# Side-chain choices in a minibinder for ribulose-phosphate 3-epimerase

The target is ribulose-phosphate 3-epimerase from Candidatus Uhrbacteria.

Target sequence: MNEIIPTILVNSKQEFEKRLRIEEQLAPTIQIDILDGSLFPVVNWHDAEAVAQIETPVSFEIHLMVNNPLPIIAEWVAKVPNVKRAIIHAEIERPLGKIIEEIRTTHFIEAGVAINPETPIEEIHSILGELDVLTIMGVHPGINGAEFEGEYILDKIREAKNRAPELIIEVDGGITAELIPSLIKAGASRFALASAIFKAQNPQKAWQNLQKALQNPL

Starting binder: SPTVALARRMAEANARGPPSPEQARRNEEILALFRARVMELFDRPGMTGEARQEIRELRLYAKM

Predicted structure:
Amino acid sequence: MNEIIPTILVNSKQEFEKRLRIEEQLAPTIQIDILDGSLFPVVNWHDAEAVAQIETPVSFEIHLMVNNPLPIIAEWVAKVPNVKRAIIHAEIERPLGKIIEEIRTTHFIEAGVAINPETPIEEIHSILGELDVLTIMGVHPGINGAEFEGEYILDKIREAKNRAPELIIEVDGGITAELIPSLIKAGASRFALASAIFKAQNPQKAWQNLQKALQNPL
Amino acid sequence: SPTVALARRMAEANARGPPSPEQARRNEEILALFRARVMELFDRPGMTGEARQEIRELRLYAKM
Repeated sequence: MNEIIPTILVNSKQEFEKRLRIEEQLAPTIQIDILDGSLFPVVNWHDAEAVAQIETPVSFEIHLMVNNPLPIIAEWVAKVPNVKRAIIHAEIERPLGKIIEEIRTTHFIEAGVAINPETPIEEIHSILGELDVLTIMGVHPGINGAEFEGEYILDKIREAKNRAPELIIEVDGGITAELIPSLIKAGASRFALASAIFKAQNPQKAWQNLQKALQNPL
Repeated sequence: SPTVALARRMAEANARGPPSPEQARRNEEILALFRARVMELFDRPGMTGEARQEIRELRLYAKM
């Protein structure tokens, strides 16, 4: 069951609402990117209280590109009932297994781990069985204008799928409609993206092409 | 919601003091029902105002 998850990474409430009103017409699940400068050198707008006041039929997954995710997860889950999944980064120097357990058993949401392109599967090998989703980053979040790292990412997807055949594999960053069939063949089933929709001359047609690529894998 | 009603009764009982062994076993069963209900609400089409309110209440009472 292949799924595109449109993403929101913005610098104001007004930009968030604008992006949300477009994306809620496209997909039932939307990713909110959260950056506080602690893990990557970028800070964005991620005000849980403000998001809680916006009525929307979508569910959220939150992508925590932060060094200390648990306090932020606790706030978002408490204020925003729509949050159904939290994805943390493997590169934080905190006990991933305990954090994953808390997300799942204390907050009643799905838990995932994201790995940067340079981070091998071996670094999270021991927790693969505890995850609801593994996010494989197609580009490094801290590098502006980074390109998708092609064959290396495909090999990483295959390795993860071979190790944990039932694990949901999400790919985030640098995804185009042309890449989707090969990503599916490698074992990915979720595709987190924004620029493929919003940098296109015709976003509605771009969305249709992305959906077509989901239905016609190699 | 029947699940919210159970959650509220559990929270009220816990506010009166530490649970008995029997109530502790019942609390574990009720928390399992909360987890299952929250997952069910996310599997439904659309996040309705009623679903959001139910999730909020279940999360509140589960912490008490």

All structures and binding outcomes here are computed predictions, not experimental measurements.

## Binder helices 2 and 3 against the target's loops

Problem: Binder R59, on helix 3, hydrogen-bonds to the backbone of target V77 and V83 and rests against V77. Would R59->E bind more weakly than the starting design, or more strongly?

Solution: More weakly, the prediction says, with no reliable bound position. Glutamate cannot donate hydrogen bonds to backbone carbonyls as arginine can, which probably explains the loss.

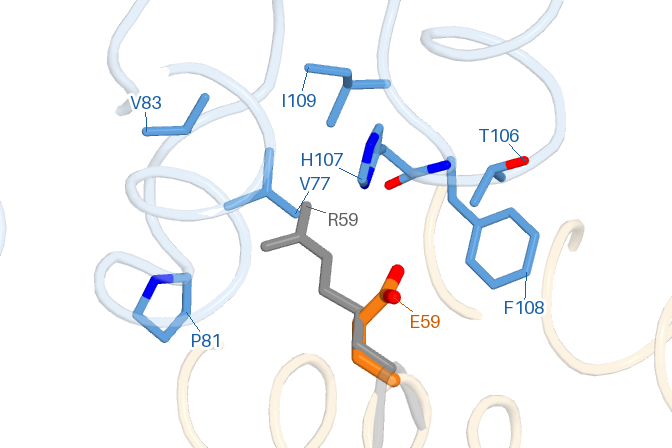
R59->E overlaid on the earlier pose near target V77 and V83, with the old side chain gray, the new one orange and target residues blue. The close-ups each come from a single predicted structure, whose polar contacts are dashed; the text goes by what most predictions agree on, which may be fewer bonds.

Problem: Binder R35, on helix 2, leans on target F108. Binder R52, on helix 3, forms a salt bridge with target E55, hydrogen-bonds to the T56 backbone and touches P81 and N82. What is your verdict on R35->Y/R52->I?

Solution: Unfavourable; predicted binding goes down, and the pose is uncertain. Losing the polar contacts of R52 may contribute, but neither mutation is tested alone.

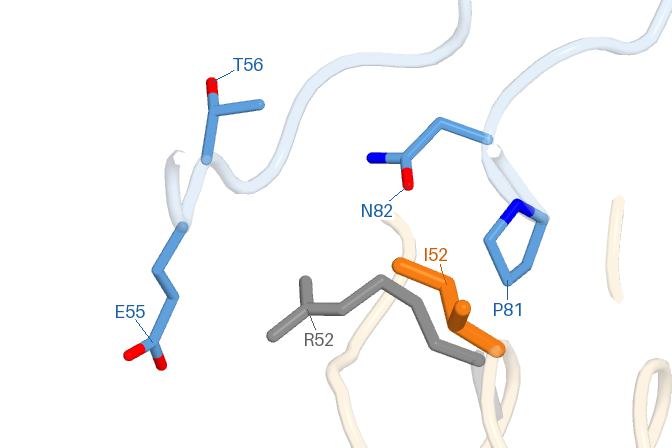
R52->I overlaid on the earlier pose, with target E55, T56, P81 and N82.

Problem: Binder F42, on helix 2, nestles among target S59, N82, V83 and K84. After F42->S, does the binder attach better?

Solution: No, it is expected to attach less well. No dependable pose emerges, but serine is probably too small to cover this patch.

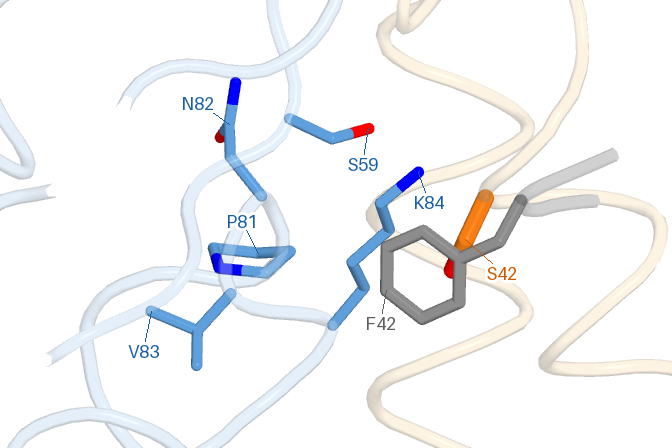
F42->S beside target S59, N82, V83 and K84.

Problem: R35->D changes only the binder arginine lying against target F108. How does this mutant stack up against the running best?

Solution: Behind it in predicted binding, with no settled placement. Short, negatively charged aspartate is likely a poorer partner for an aromatic ring than arginine.

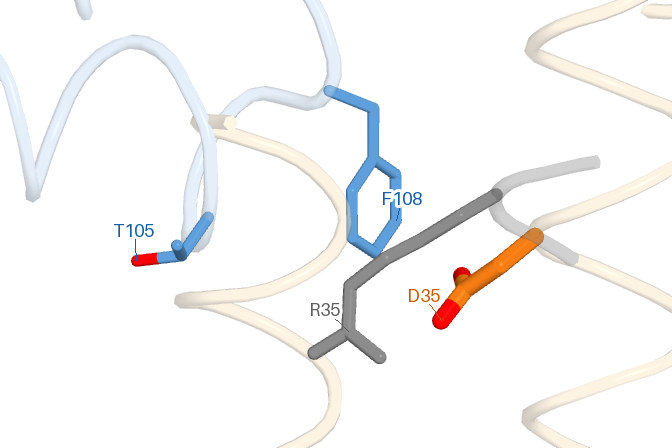
R35->D overlaid on the earlier pose, with target T105 and F108.

## Around target E55, P81 and N82

Problem: Binder G49, on helix 3, has no consistent target contact. Would G49->R weaken binding or strengthen it?

Solution: Strengthen it, by prediction, and this mutant becomes the running best. The new arginine forms a salt bridge with target E55, the likely source of the gain.

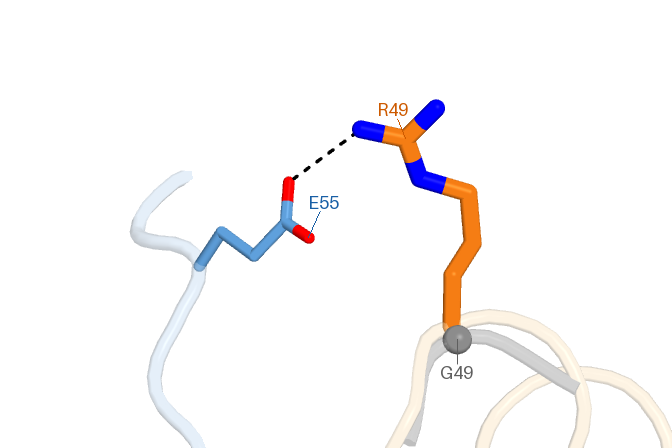
G49->R beside target E55.

Problem: Binder L31, on helix 2, touches target F108, while binder F42 covers target S59 and N82 through K84. How would you judge L31->I/F42->H?

Solution: Unfavourable; computed binding falls. Binder I31 still meets target F108, and binder H42 hydrogen-bonds to target S59 and the P81 and V83 backbone while touching N82 and K84. Binder R35 gains contact with target R104, but binder R59 loses a hydrogen bond to the target P81 backbone. The new polar contacts may not repay the lost phenyl packing, though either mutation could be responsible.

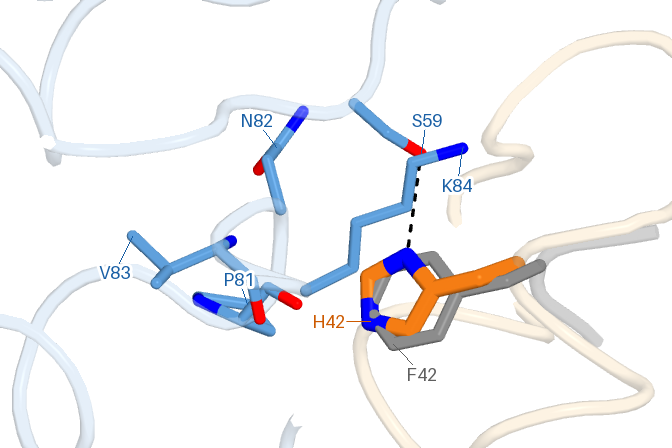
F42->H among target S59, P81, N82, V83 and K84.

Problem: Binder R52 pairs with target E55 and lies against P81 and N82. Does R52->F help the binder attach?

Solution: No, modelled attachment is poorer and the pose unreliable. Phenylalanine cannot keep the salt bridge, and its rigid ring may fit badly here.

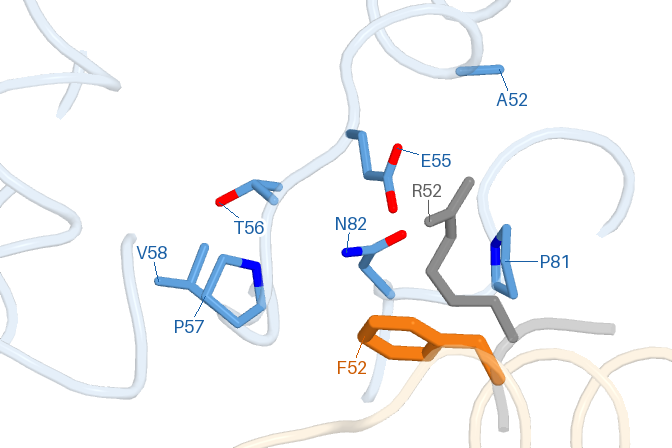
R52->F near target E55, P81 and N82.

Problem: R35->Y/F42->S replaces the binder arginine on target F108 and the binder ring on target S59 and N82 through K84. Where does it stand against the running best?

Solution: Far behind in predicted binding, without a trustworthy pose. The drop exceeds that of F42->S in the starting design, suggesting that tyrosine adds a cost of its own.

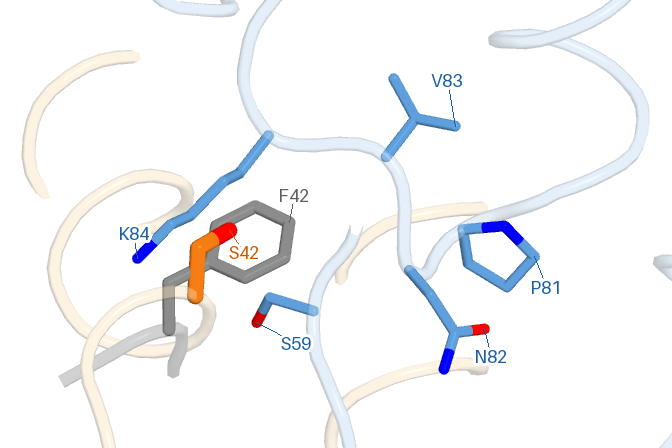
F42->S with target S59 and P81 through K84.

Problem: Binder R35 contacts target F108, and binder I55, on helix 3, contacts target P81. Would R35->Q/I55->W bind more weakly or more strongly?

Solution: Much more weakly, as computed, and its placement is unresolved. Tryptophan may crowd the target loop, and glutamine may cover the target ring less well, but their effects cannot be separated.

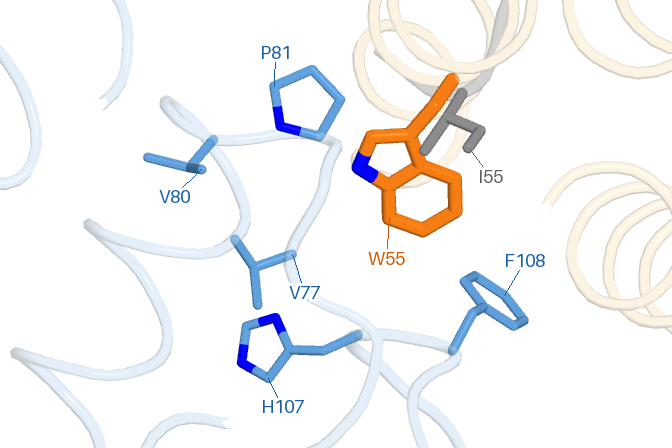
I55->W overlaid on the earlier pose, with target V77, V80 and P81.

Problem: F42->Y adds a hydroxyl to the binder ring seated against target S59, N82, V83 and K84. What verdict would you give?

Solution: Strongly unfavourable; predicted binding drops sharply, and no convincing pose remains. The site may lack room for the hydroxyl, or bury it without a partner.

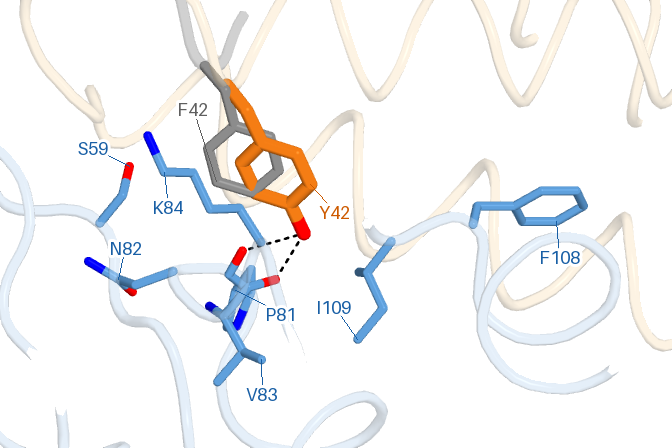
F42->Y near target S59, N82, V83, K84 and I109.

Problem: F42->L offers the same target patch a smaller hydrophobic side chain. Does the binder attach better than before?

Solution: No, it is predicted to attach less well. Leucine keeps target N82 and K84 but misses S59 and V83. Binder V38 takes over from binder L31 on target F108, and binder M47 reaches target N82. Hydrophobicity alone seems insufficient without the phenyl ring's shape.

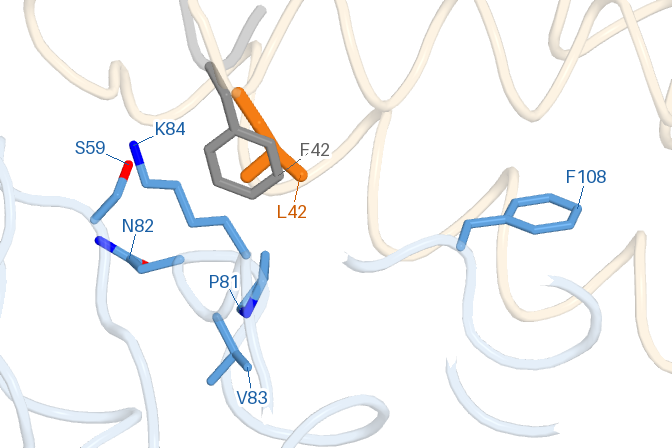
F42->L among target S59, N82, V83 and K84.

## Target F108 and the neighbouring P81 loop

Problem: Binder F34, on helix 2, makes no lasting contact with the target. How does F34->G compare with the running best?

Solution: Far ahead in predicted binding, so it joins G49->R in the running best. Glycine only grazes target F108, but binder V38 and R59 now rest against that ring. R59 also trades its backbone hydrogen bond with target V77 for one with H107. Removing bulk may let these neighbours settle closer, outweighing glycine's usual cost in a helix.

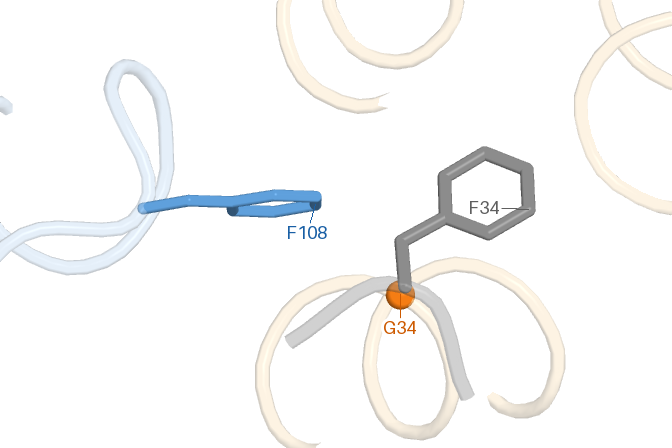
F34->G beside target F108.

Problem: Binder R52 now has its salt bridge to target E55 and a contact with P81. Would R52->Y make binding weaker or stronger?

Solution: Much weaker, by prediction. Tyrosine touches target P81 and N82 and hydrogen-bonds to N82, but the salt bridge is gone. As with phenylalanine, an aromatic ring seems ill suited here, although the contacts do not explain so large a drop.

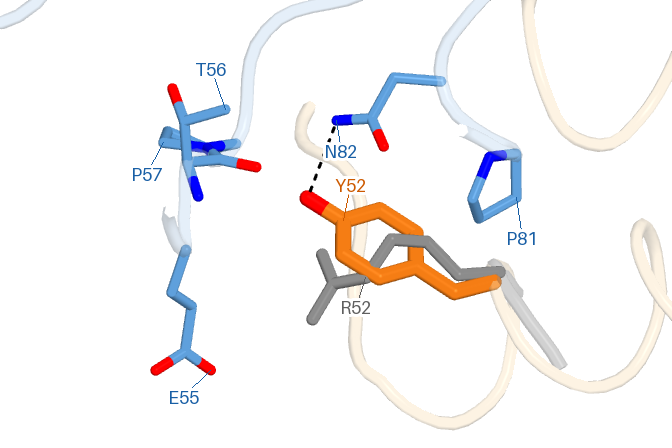
R52->Y near target E55, P81 and N82.

Problem: Binder L31 now only brushes target F108, while binder R52 still meets target E55 and P81. What is your verdict on L31->H/R52->L?

Solution: Favourable; predicted binding goes up, and both mutations enter the running best. Binder H31 hydrogen-bonds to the target T105 backbone and lies against T105 and F108, while binder L52 covers target P81 and N82. Binder R59 adds a hydrogen bond to the target F108 backbone, and binder I55 leaves target P81. The lost salt bridge may be affordable because binder R49 also pairs with target E55. Neither mutation can take sole credit.

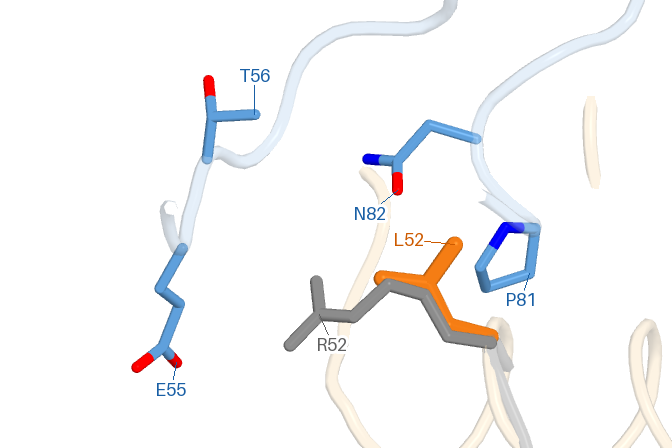
R52->L with target E55, T56, P81 and N82.

Problem: Binder V38, on helix 2, presses against target F108. Does the binder hold on better after V38->S?

Solution: No, its modelled hold is far weaker. Serine hardly reaches target F108, and binder M39 loses contact with that ring. Binder R59 gives up both packing and hydrogen bonding there, while regaining its bond to the target V77 backbone. Valine probably supports a whole hydrophobic cluster.

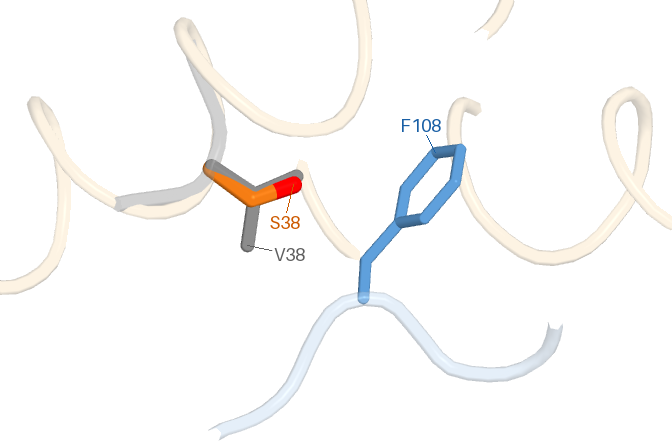
V38->S beside target F108.

Problem: Binder H31 hydrogen-bonds to the target T105 backbone and touches T105 and F108. Binder R59 lies on target V77 and F108 and bonds to the backbone of P81, V83, H107 and F108. How does H31->Y/R59->T stack up?

Solution: Far behind the running best in computed binding, with no clear bound arrangement. Threonine is probably too short to span the arginine's network, though tyrosine may also contribute.

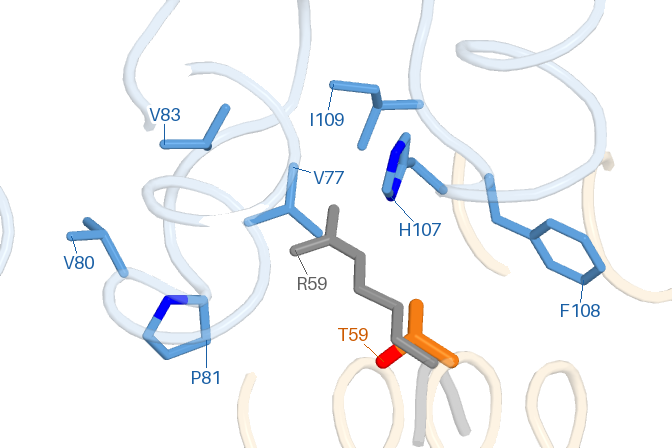
R59->T near target V77, P81, V83, H107 and F108.

## The interface as a whole

The best design overall carries L31->H/F34->G/G49->R/R52->L. It is predicted to bind far better than the start, with a confidently modelled interface.

Final binder: SPTVALARRMAEANARGPPSPEQARRNEEIHALGRARVMELFDRPGMTREALQEIRELRLYAKM

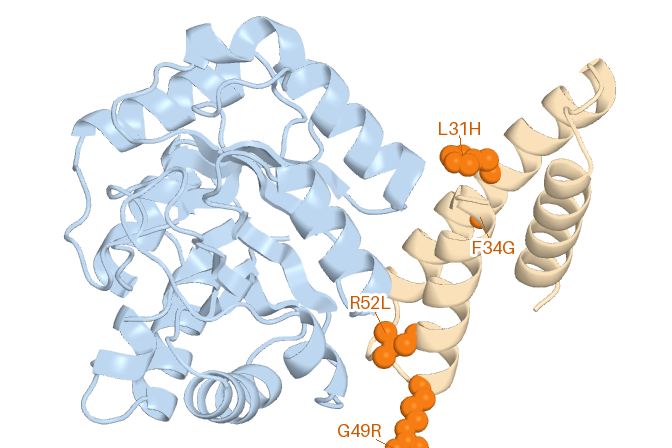
The final complex, with the target pale blue, the binder pale orange and the side chains that differ from the start as orange spheres.

The predictions favour phenylalanine at binder position 42, against target S59 and N82 through K84, and arginine at binder position 59, reaching the target's exposed backbone. Around target F108, they favour a binder with hydrophobic V38, long, positively charged R35 and glycine in place of bulky F34. They also favour binder R49 opposite target E55 and, as a pair, binder H31 by target T105 with binder L52 on target P81 and N82.

On the binder, they argue against smaller or more polar replacements for F42, aromatic rings at 52, serine at 38 and acidic side chains at 35 or 59.